The target is a BON domain-containing protein from Psychrobacter: MTQMHLRTAIFGSPRRTAIGVILMSSIVTTGCSTNYLTNSTEGTYGVPMTERTIPQRLLDRSIEHTVKINVYGLQENLQQTSRMSIDSFNSAVLLTGEVPTEAIKAEVSKVVGSMPDVRQVYNELTVGASKGYSATVHDGYITSKLMAKTAAANGVKASQIRAVTNNGVVYIMGRMTPTQQSHLIDIANSTVGITELVLLTTVVDDRGVKLGNDDIMYEDKSAVTP

The starting binder is a nanobody, numbered sequentially rather than by an antibody scheme: EVQLVESGGGLVQPGGSLTLSCAASGFTGPVLIDAWYRQAPGKKRELVAGIKSSGGTNYMDSVKGRFTISRDNAKNSVYLQMNSLRAEDTAVYYCARLTKNEDTGILRFHWGQGTLVTVSS

Structure prediction before any mutation:
């Protein structure tokens, strides 16, 4: 699979002559490029196992945009009567904020869950009046403090996570090792204004293999001798 | 509403012992980890000890052999037995709990208000 990406000029940029990788593939006309490259490069192709690839980041942006369109199309004036944050990370969608009714909350889950690119929906919306701009600013300040502490510390890159705060509850989306998750928990635990931490993370070993529930935090190997 | 309430802190002489308790209430779903954190003035908060739902424990190096974490599932309580206390153990100690939502797989960390331990002569 070879030389395909030298053919950018053939049919235009949509073939994902992708960032820095133009070598590929038998130039068969069928769309083997993007999906094949995405599958073969997830977590390993020049990108640390704990970070999203550029194609995945673009897909997450597209998902967020499409979710906005579909959700705010459910009801006239919904954008004025709700306060929603829509965040996609590795095709899992997190919904936080307030919507006016339980019926709308349920329809949002159905609409987002029916999208073919969406792997998982985390509906953390509450039903009630929108909390308004000052709550949004306060939540944004908490997120900024967390991200600044993360950037100042060693061990967890800010780029491997997406953080969202809603009413003092911090949601973390990301892919990380047990050691990195423990560091992030410590940072969140010491950040003023956070009342609860919700982890929407995938925890992996050194080779990028997903770990189970018992291995999601750093364990001191010297304490487990037998 | 979920709660973690710490107790048992206080003033103790070097070489002394204290038992910290954490009463948990309002939690639903499986508990994965219970833990104790501490924060000394001007220092980062650090993990002191953890206990998994499976019973496995871990400790920071400086407390191994002196501190023991345990859990009483019937009382929904978590304990930290602290022996041979040193001045550097002076900190606010926080109970923390990691739970999992069975339907969504979402993990939630909660921590309490803390209890002060002061080790001085």
């Amino acid at each position: 699979m070879t030389q395909m990406h030298l053919r950018t000029a053939i049919f235009g940029s949509p073939r994902r002559t992708a960032i820095g990788v133009i070598l590929m593939s038998s130039i068969v006309t069928t769309g083997c490029s993007t999906n094949y490259l995405t599958n073969s490069t997830e977590g390993t192709y020049g990108v640390p196992m704990t970070e999203r690839t550029i194609p995945q980041r673009l897909l997450d942006r597209s998902i967020e945009h499409t979710v906005k369109i579909n959700v705010y199309g459910l009801q006239e004036n919904l954008q004025q009567t709700s306060r929603m944050s829509i965040d996609s990370f590795n095709s899992a969608v997190l919904l936080t904020g307030e919507v006016p009714t339980e019926a709308i909350k349920a329809e949002v889950s159905k609409v987002v869950g029916s999208m073919p690119d969406v792997r998982q929906v985390y509906n953390e919306l509450t039903v009630g009046a929108s909390k308004g701009y000052s709550a949004t600013v306060h939540d944004g300040y908490i997120t900024s403090k967390l991200m600044a502490k993360t950037a100042a510390a060693n061990g967890v890159k800010a780029s491997q996570i997406r953080a969202v705060t809603n009413n003092g509850v911090v949601y973390i989306m990301g892919r990380m090792t047990p050691t990195q998750q423990s560091h992030l928990i410590d940072i969140a635990n010491s950040t003023v204004g956070i009342t609860e931490l919700v982890l929407l993370t995938t925890v992996v070993d050194d080779r990028g293999v997903k770990l189970g529930n018992d291995d999601i935090m750093y364990e001191d190997k010297s304490a487990v001798t037998p | 509403e979920v709660q973690l309430v710490e107790s048992g802190g206080g003033l103790v002489q070097p070489g002394g012992s204290l038992t910290l308790s954490c009463a948990a209430s309002g939690f639903t779903g499986p508990v994965l980890i219970d833990a104790w954190y501490r924060q000394a003035p001007g220092k980062k908060r650090e993990l002191v000890a953890g206990i998994k739902s499976s019973g496995g424990t871990n400790y920071m190096d400086s407390v191994k052999g002196r501190f023991t974490i345990s859990r009483d599932n019937a009382k929904n309580s978590v304990y930290l037995q602290m022996n041979s206390l040193r001045a550097e153990d002076t900190a606010v100690y926080y109970c923390a709990r990691l739970t999992k939502n069975e339907d969504t797989g979402i993990l939630r960390f909660h921590w309490g208000q803390g209890t002060l331990v002061t080790v001085s002569s």

The site centres on a target strand running from Glu196 to Thr201. Around it lie a helix bearing Ile185 and Asn189, a loop from Asn213 to Tyr218, and a patch containing Tyr122 and Glu124. The nanobody's third binding loop, CDR3, pairs with the strand, while CDR1 and CDR2 meet the target loop and framework residues meet the helix. All structures and changes in binding described here come from computation, not experiment.

Problem: The binder's Leu98, in CDR3, only grazes target Leu199. What does Leu98 to Tyr do?

Solution: It is predicted to be deleterious, so leucine stays. The tyrosine rests against target Ile185 and Met217, while binder Phe109 loses touch with Met217. The larger ring may crowd its surroundings more than its new contacts repay.

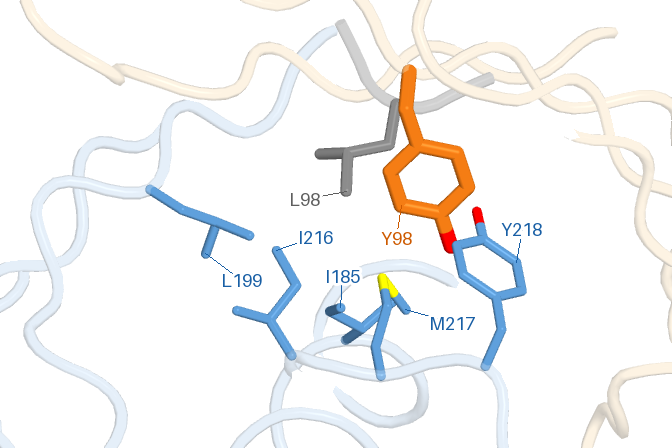
Leu98 to Tyr, with the old side chain gray, the new one orange, and target residues including Ile185, Leu199 and Met217 blue. Only one of the repeated predictions is pictured each time, with dashes for its possible hydrogen bonds; some don't hold up in repeat predictions, and the text doesn't count them.

Problem: Gly56, in CDR2, has no lasting contact with the target. How does Gly56 to Arg fare?

Solution: The variant ranks higher and becomes the baseline. Arg56 forms salt bridges with target Asp214 and Asp215, although binder Phe109 loses its contact with target Met217. A long, positive side chain probably suits this acidic stretch of loop.

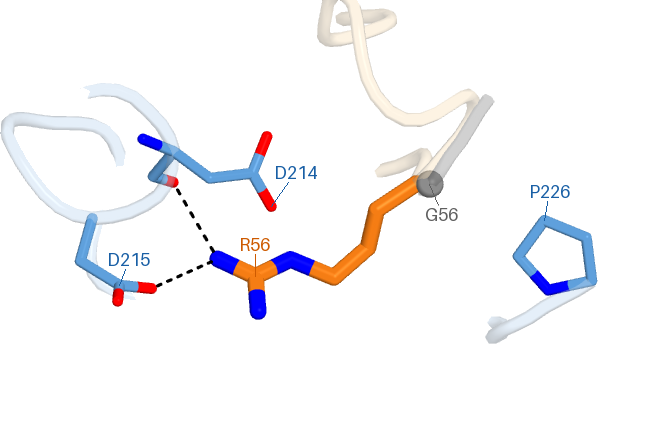
Gly56 to Arg, with target Asp214 and Asp215.

Problem: In CDR3, Arg108 forms salt bridges with target Glu124 and Glu196 and lies against Val198. What follows from Arg108 to Gly?

Solution: A large predicted loss, so arginine is kept. The glycine merely brushes target Leu197, and the binder shifts position. Removing the side chain takes away charge pairing and packing together, and may also loosen the CDR3 backbone.

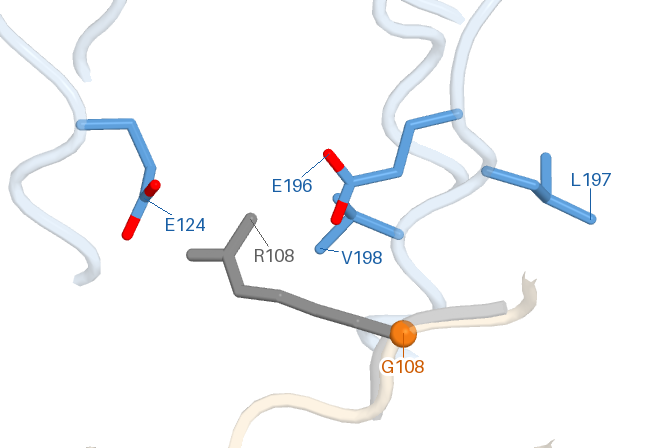
Arg108 to Gly, with target Glu124, Glu196, Leu197 and Val198.

Problem: Leu107, also in CDR3, touches target Leu199 and Ile216 and shares a backbone hydrogen bond with Leu199. What about Leu107 to Gln?

Solution: This mutation is predicted to be beneficial and is carried forward. The backbone bond survives, but the side-chain packing goes, so the contacts do not explain the gain. A polar residue may simply be more comfortable here.

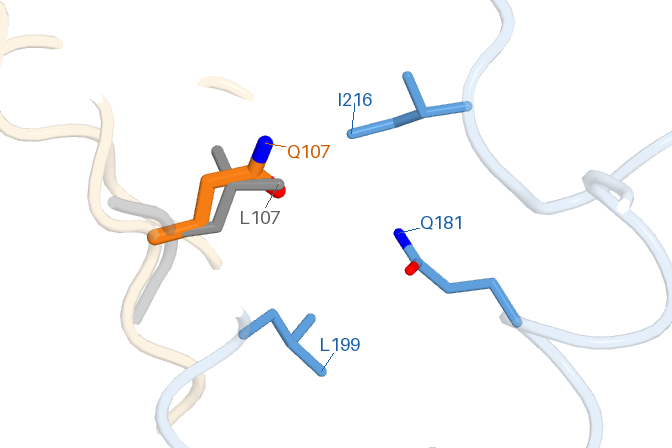
Leu107 to Gln, with target Gln181, Leu199 and Ile216.

Problem: Leu32, in CDR1, leans on target Asn213. Where does Leu32 to Tyr rank?

Solution: Far lower, and the baseline stands. The tyrosine hydrogen-bonds to the backbone of target Asn213 and Asp214 and contacts Asn213 and Ile216. Meanwhile, binder Lys52 and Ser54 lose contacts with Asp214, and Arg56 loses its salt bridge to target Asp215. The new CDR1 contacts seem to come at CDR2's expense.

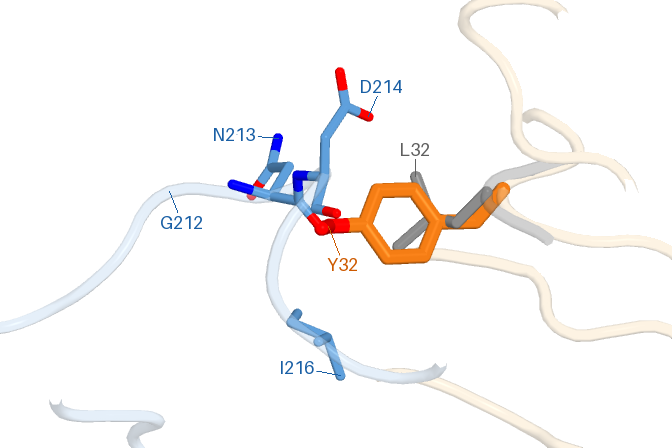
Leu32 to Tyr, with target Asn213, Asp214 and Ile216.

Problem: Gly29, in CDR1, makes no consistent target contact. What is the effect of Gly29 to Asp?

Solution: A predicted gain, and Asp29 joins the baseline. It has no regular partner on the target either. Elsewhere, binder Lys52 now meets target Tyr218, and binder Gln107 hydrogen-bonds to target Gln181 and rests on Leu199. The benefit may be indirect, perhaps through the shape of CDR1.

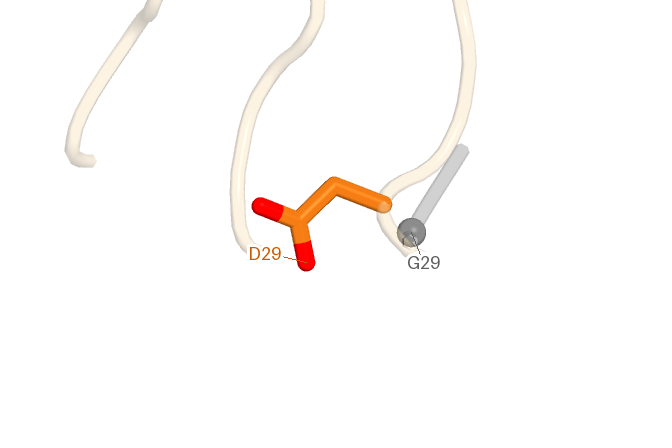
Gly29 to Asp, with no target residue near enough to draw.

Problem: Ser54, in CDR2, hydrogen-bonds to target Asp214. How does Ser54 to His compare?

Solution: It is predicted to be strongly deleterious and is dropped. Histidine scarcely reaches Asp214, and binder Arg56 loses its salt bridge there. Binder Lys52 and Asn58 also give up contacts, suggesting that the ring unsettles CDR2 as well as costing the serine's bond.

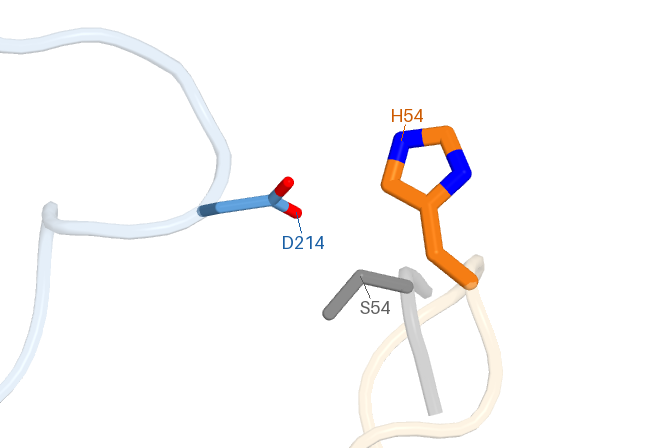
Ser54 to His, with target Asp214.

Problem: Ile33, in CDR1, sits against target Met217 and Tyr218. What happens with Ile33 to Gln?

Solution: The mutation is predicted to be neutral, and isoleucine remains. Glutamine only skims Met217, and binder Lys52 loses its hydrogen bonds to the target backbone. However, Lys52 and Arg56 gain salt bridges to target Glu219, which may offset those losses.

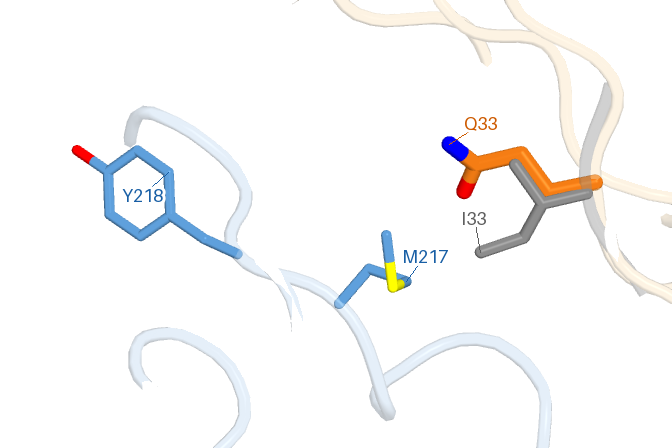
Ile33 to Gln, with target Met217 and Tyr218.

Problem: Phe109, in CDR3, nestles among target Ile185, Asn189 and Leu197, and its backbone hydrogen-bonds to that of Leu197. What does Phe109 to Trp bring?

Solution: A large predicted loss, leaving the baseline unchanged. Tryptophan keeps the backbone bond and touches Ile185 and Leu197, but trades Asn189 for target Met217. Binder Arg45 also loses its hydrogen bonds to Asn189, so the bigger ring may push the framework away from the helix.

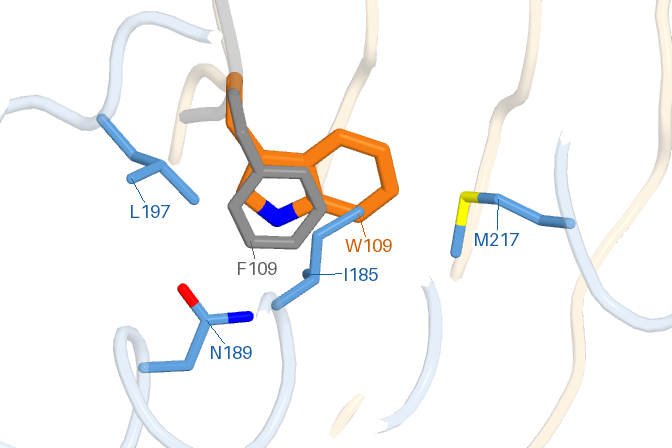
Phe109 to Trp, with target Ile185, Asn189, Leu197 and Met217.

Problem: Lys52, in CDR2, hydrogen-bonds to the backbone of target Asp214 and Met217 and lies against Asp214 and Tyr218. How does Lys52 to Tyr do?

Solution: It ranks lower, so lysine stays. Tyrosine retains the Met217 bond and the Asp214 packing, but not the Asp214 bond or the Tyr218 contact. Binder Ile33 and Leu47 also part from Tyr218. A flexible, positive side chain probably fits this acidic loop better than a rigid ring.

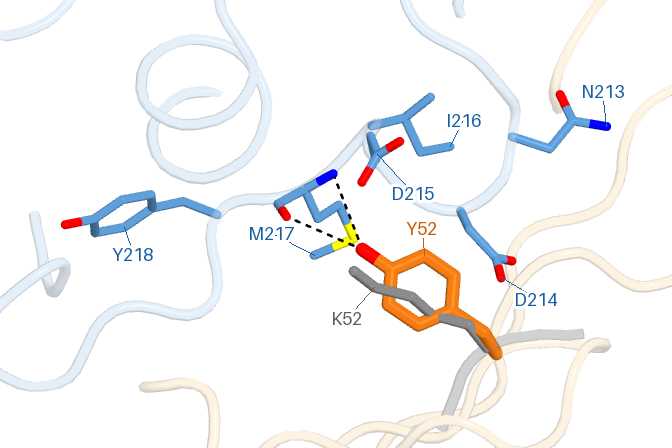
Lys52 to Tyr, with the target loop from Asn213 to Tyr218.

Problem: Binder Phe109 spans target Ile185 and Asn189 on the helix and Leu197 on the strand. What comes of Phe109 to Val?

Solution: A predicted loss, and the variant is set aside. Valine preserves the backbone bond and the contacts with Ile185 and Leu197, but appears too short to reach Asn189. Binder Ile33 and Leu47 lose their hold on target Tyr218.

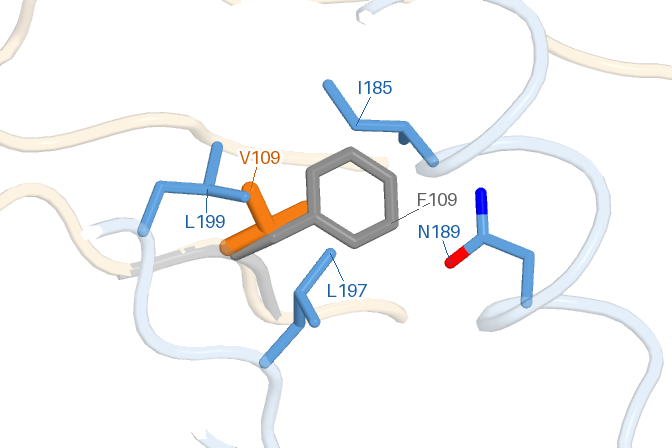
Phe109 to Val, with target Ile185, Asn189, Leu197 and Leu199.

Problem: At the same position, where the ring touches target Ile185, Asn189 and Leu197, how does Phe109 to Met fare?

Solution: It is predicted to be deleterious, and phenylalanine is retained. Methionine makes the same contacts as valine and likewise misses Asn189, while binder Tyr37 loses a hydrogen bond to target Asp186. Shape seems to matter beyond hydrophobicity, since larger, smaller and more flexible replacements all rank lower.

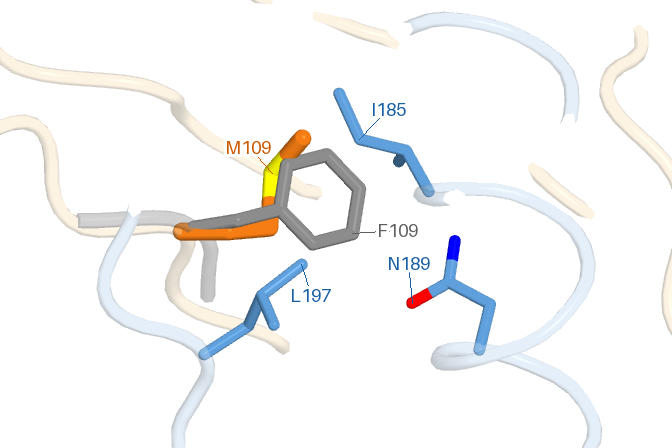
Phe109 to Met, with target Ile185, Asn189 and Leu197.

Problem: Back in CDR2, Ser54 has its hydrogen bond to target Asp214. What does Ser54 to Phe do?

Solution: The variant ranks far lower and is not kept. Phenylalanine lies against Asp214, but its ring cannot replace the hydrogen bond. Other contacts hold, so the likely cost is local: a greasy group now faces a charged residue.

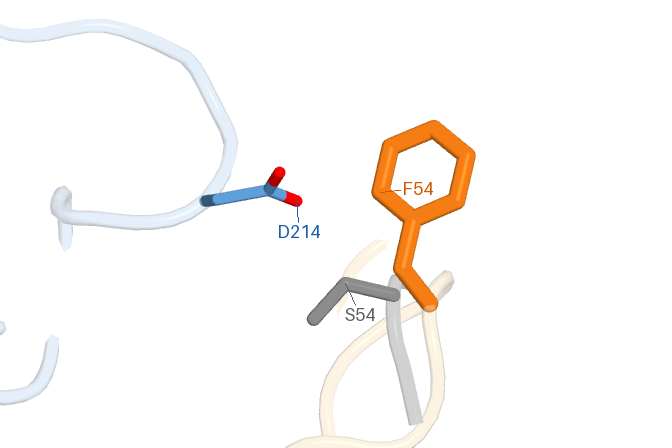
Ser54 to Phe, with target Asp214.

Problem: In CDR1, Leu32 rests on target Asn213. What is the result of Leu32 to Pro?

Solution: The predicted loss is large, so leucine remains. Proline contacts target Ile216 instead, and binder Phe109 and His110 lose their packing against target Asn189 and Glu196, respectively. Its constrained backbone may reshape CDR1. Like tyrosine here, it seems to disturb other parts of the interface.

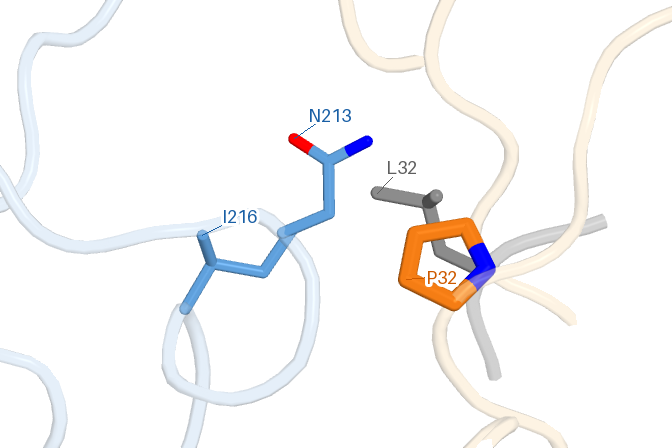
Leu32 to Pro, with target Asn213 and Ile216.

Problem: With binder Ser54 hydrogen-bonded to target Asp214, where does Ser54 to Gln rank?

Solution: Far below the baseline, which keeps its serine. Although polar, glutamine finds no stable target contact, and binder Arg56 loses its salt bridge to Asp214. Together with histidine and phenylalanine, this suggests that the position needs both small size and a hydrogen-bonding group.

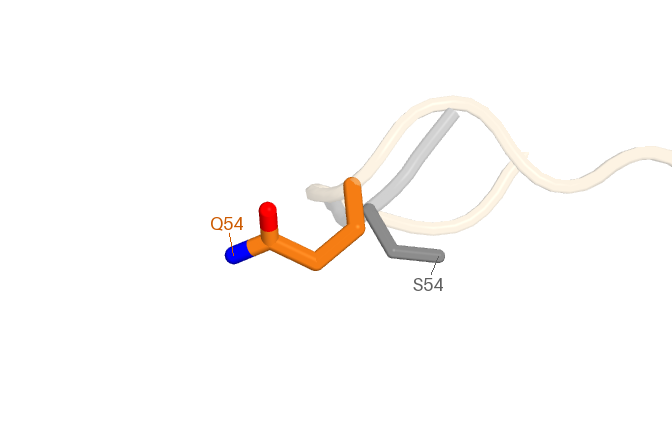
Ser54 to Gln, with the old binder laid onto the new pose and no target residue near enough to draw.

Problem: Binder Arg108 pairs with target Glu124 and Glu196 and touches Val198. How does Arg108 to Trp compare?

Solution: It is predicted to be deleterious and is not adopted. Tryptophan lies against Glu196 and Val198 but cannot form salt bridges. That remaining packing may explain why the loss is smaller than with glycine, while both results point to the value of the charge.

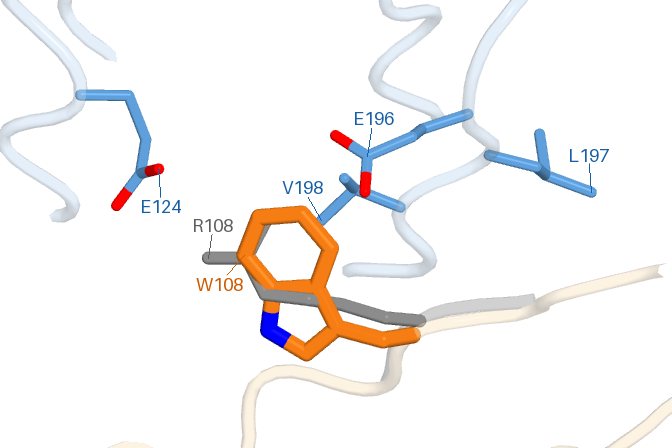
Arg108 to Trp, with target Glu124, Glu196, Leu197 and Val198.

Problem: Asn58, in CDR2, contacts target Tyr218. What happens with Asn58 to Ser?

Solution: The variant ranks about level, and the baseline stays. Serine just brushes target Glu219, and binder Ile33 and Leu47 also lose contact with Tyr218. Packing around that tyrosine therefore seems dispensable, and may not be what drives the earlier losses.

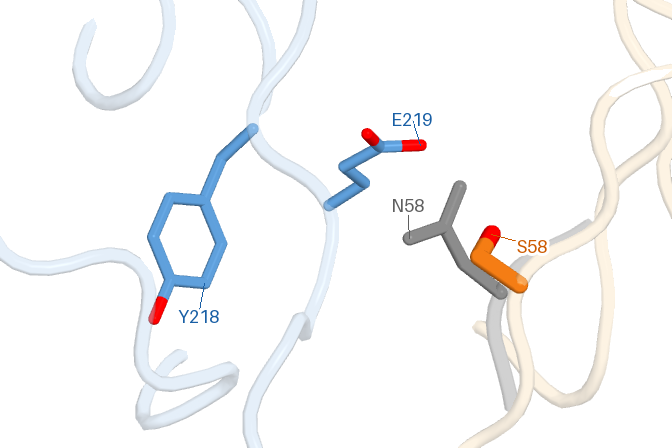
Asn58 to Ser, with target Tyr218 and Glu219.

The best design carries Gly29 to Asp, Gly56 to Arg and Leu107 to Gln. It ranks far higher than the start, and its interface is predicted with confidence.

Its sequence is: EVQLVESGGGLVQPGGSLTLSCAASGFTDPVLIDAWYRQAPGKKRELVAGIKSSGRTNYMDSVKGRFTISRDNAKNSVYLQMNSLRAEDTAVYYCARLTKNEDTGIQRFHWGQGTLVTVSS

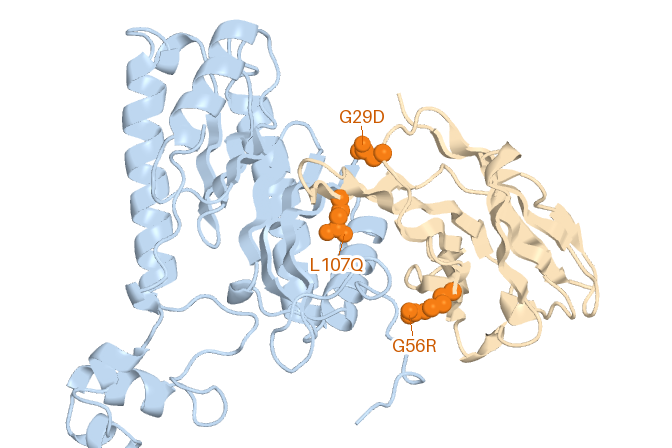
The final complex, with the target pale blue, the binder pale orange, and side chains that differ from the start as orange spheres.

For this target, the predictions favor a CDR3 that pairs backbone to backbone with target Leu197 and Leu199. On that binder segment, phenylalanine at 109 fits between strand and helix, arginine at 108 meets target Glu124 and Glu196, and glutamine is preferred over leucine at 107. Framework Tyr37, Arg45 and Trp111 contact the helix, though no variant tests them.

Facing target Asp214 and Asp215, the predictions favor positive side chains at binder positions 52 and 56, with a small, hydrogen-bonding serine at 54. In CDR1 they favor leucine at 32 and aspartate at 29, the latter without direct contact. Positions 33 and 58 each tolerate the polar replacement tried.

The changes to avoid are added bulk at 54, tyrosine at 52 or 98, tyrosine or proline at 32, loss of charge at 108, and a different size or shape at 109. Extra contacts at one residue are a poor guide to predicted binding, because they can come with losses elsewhere in the interface.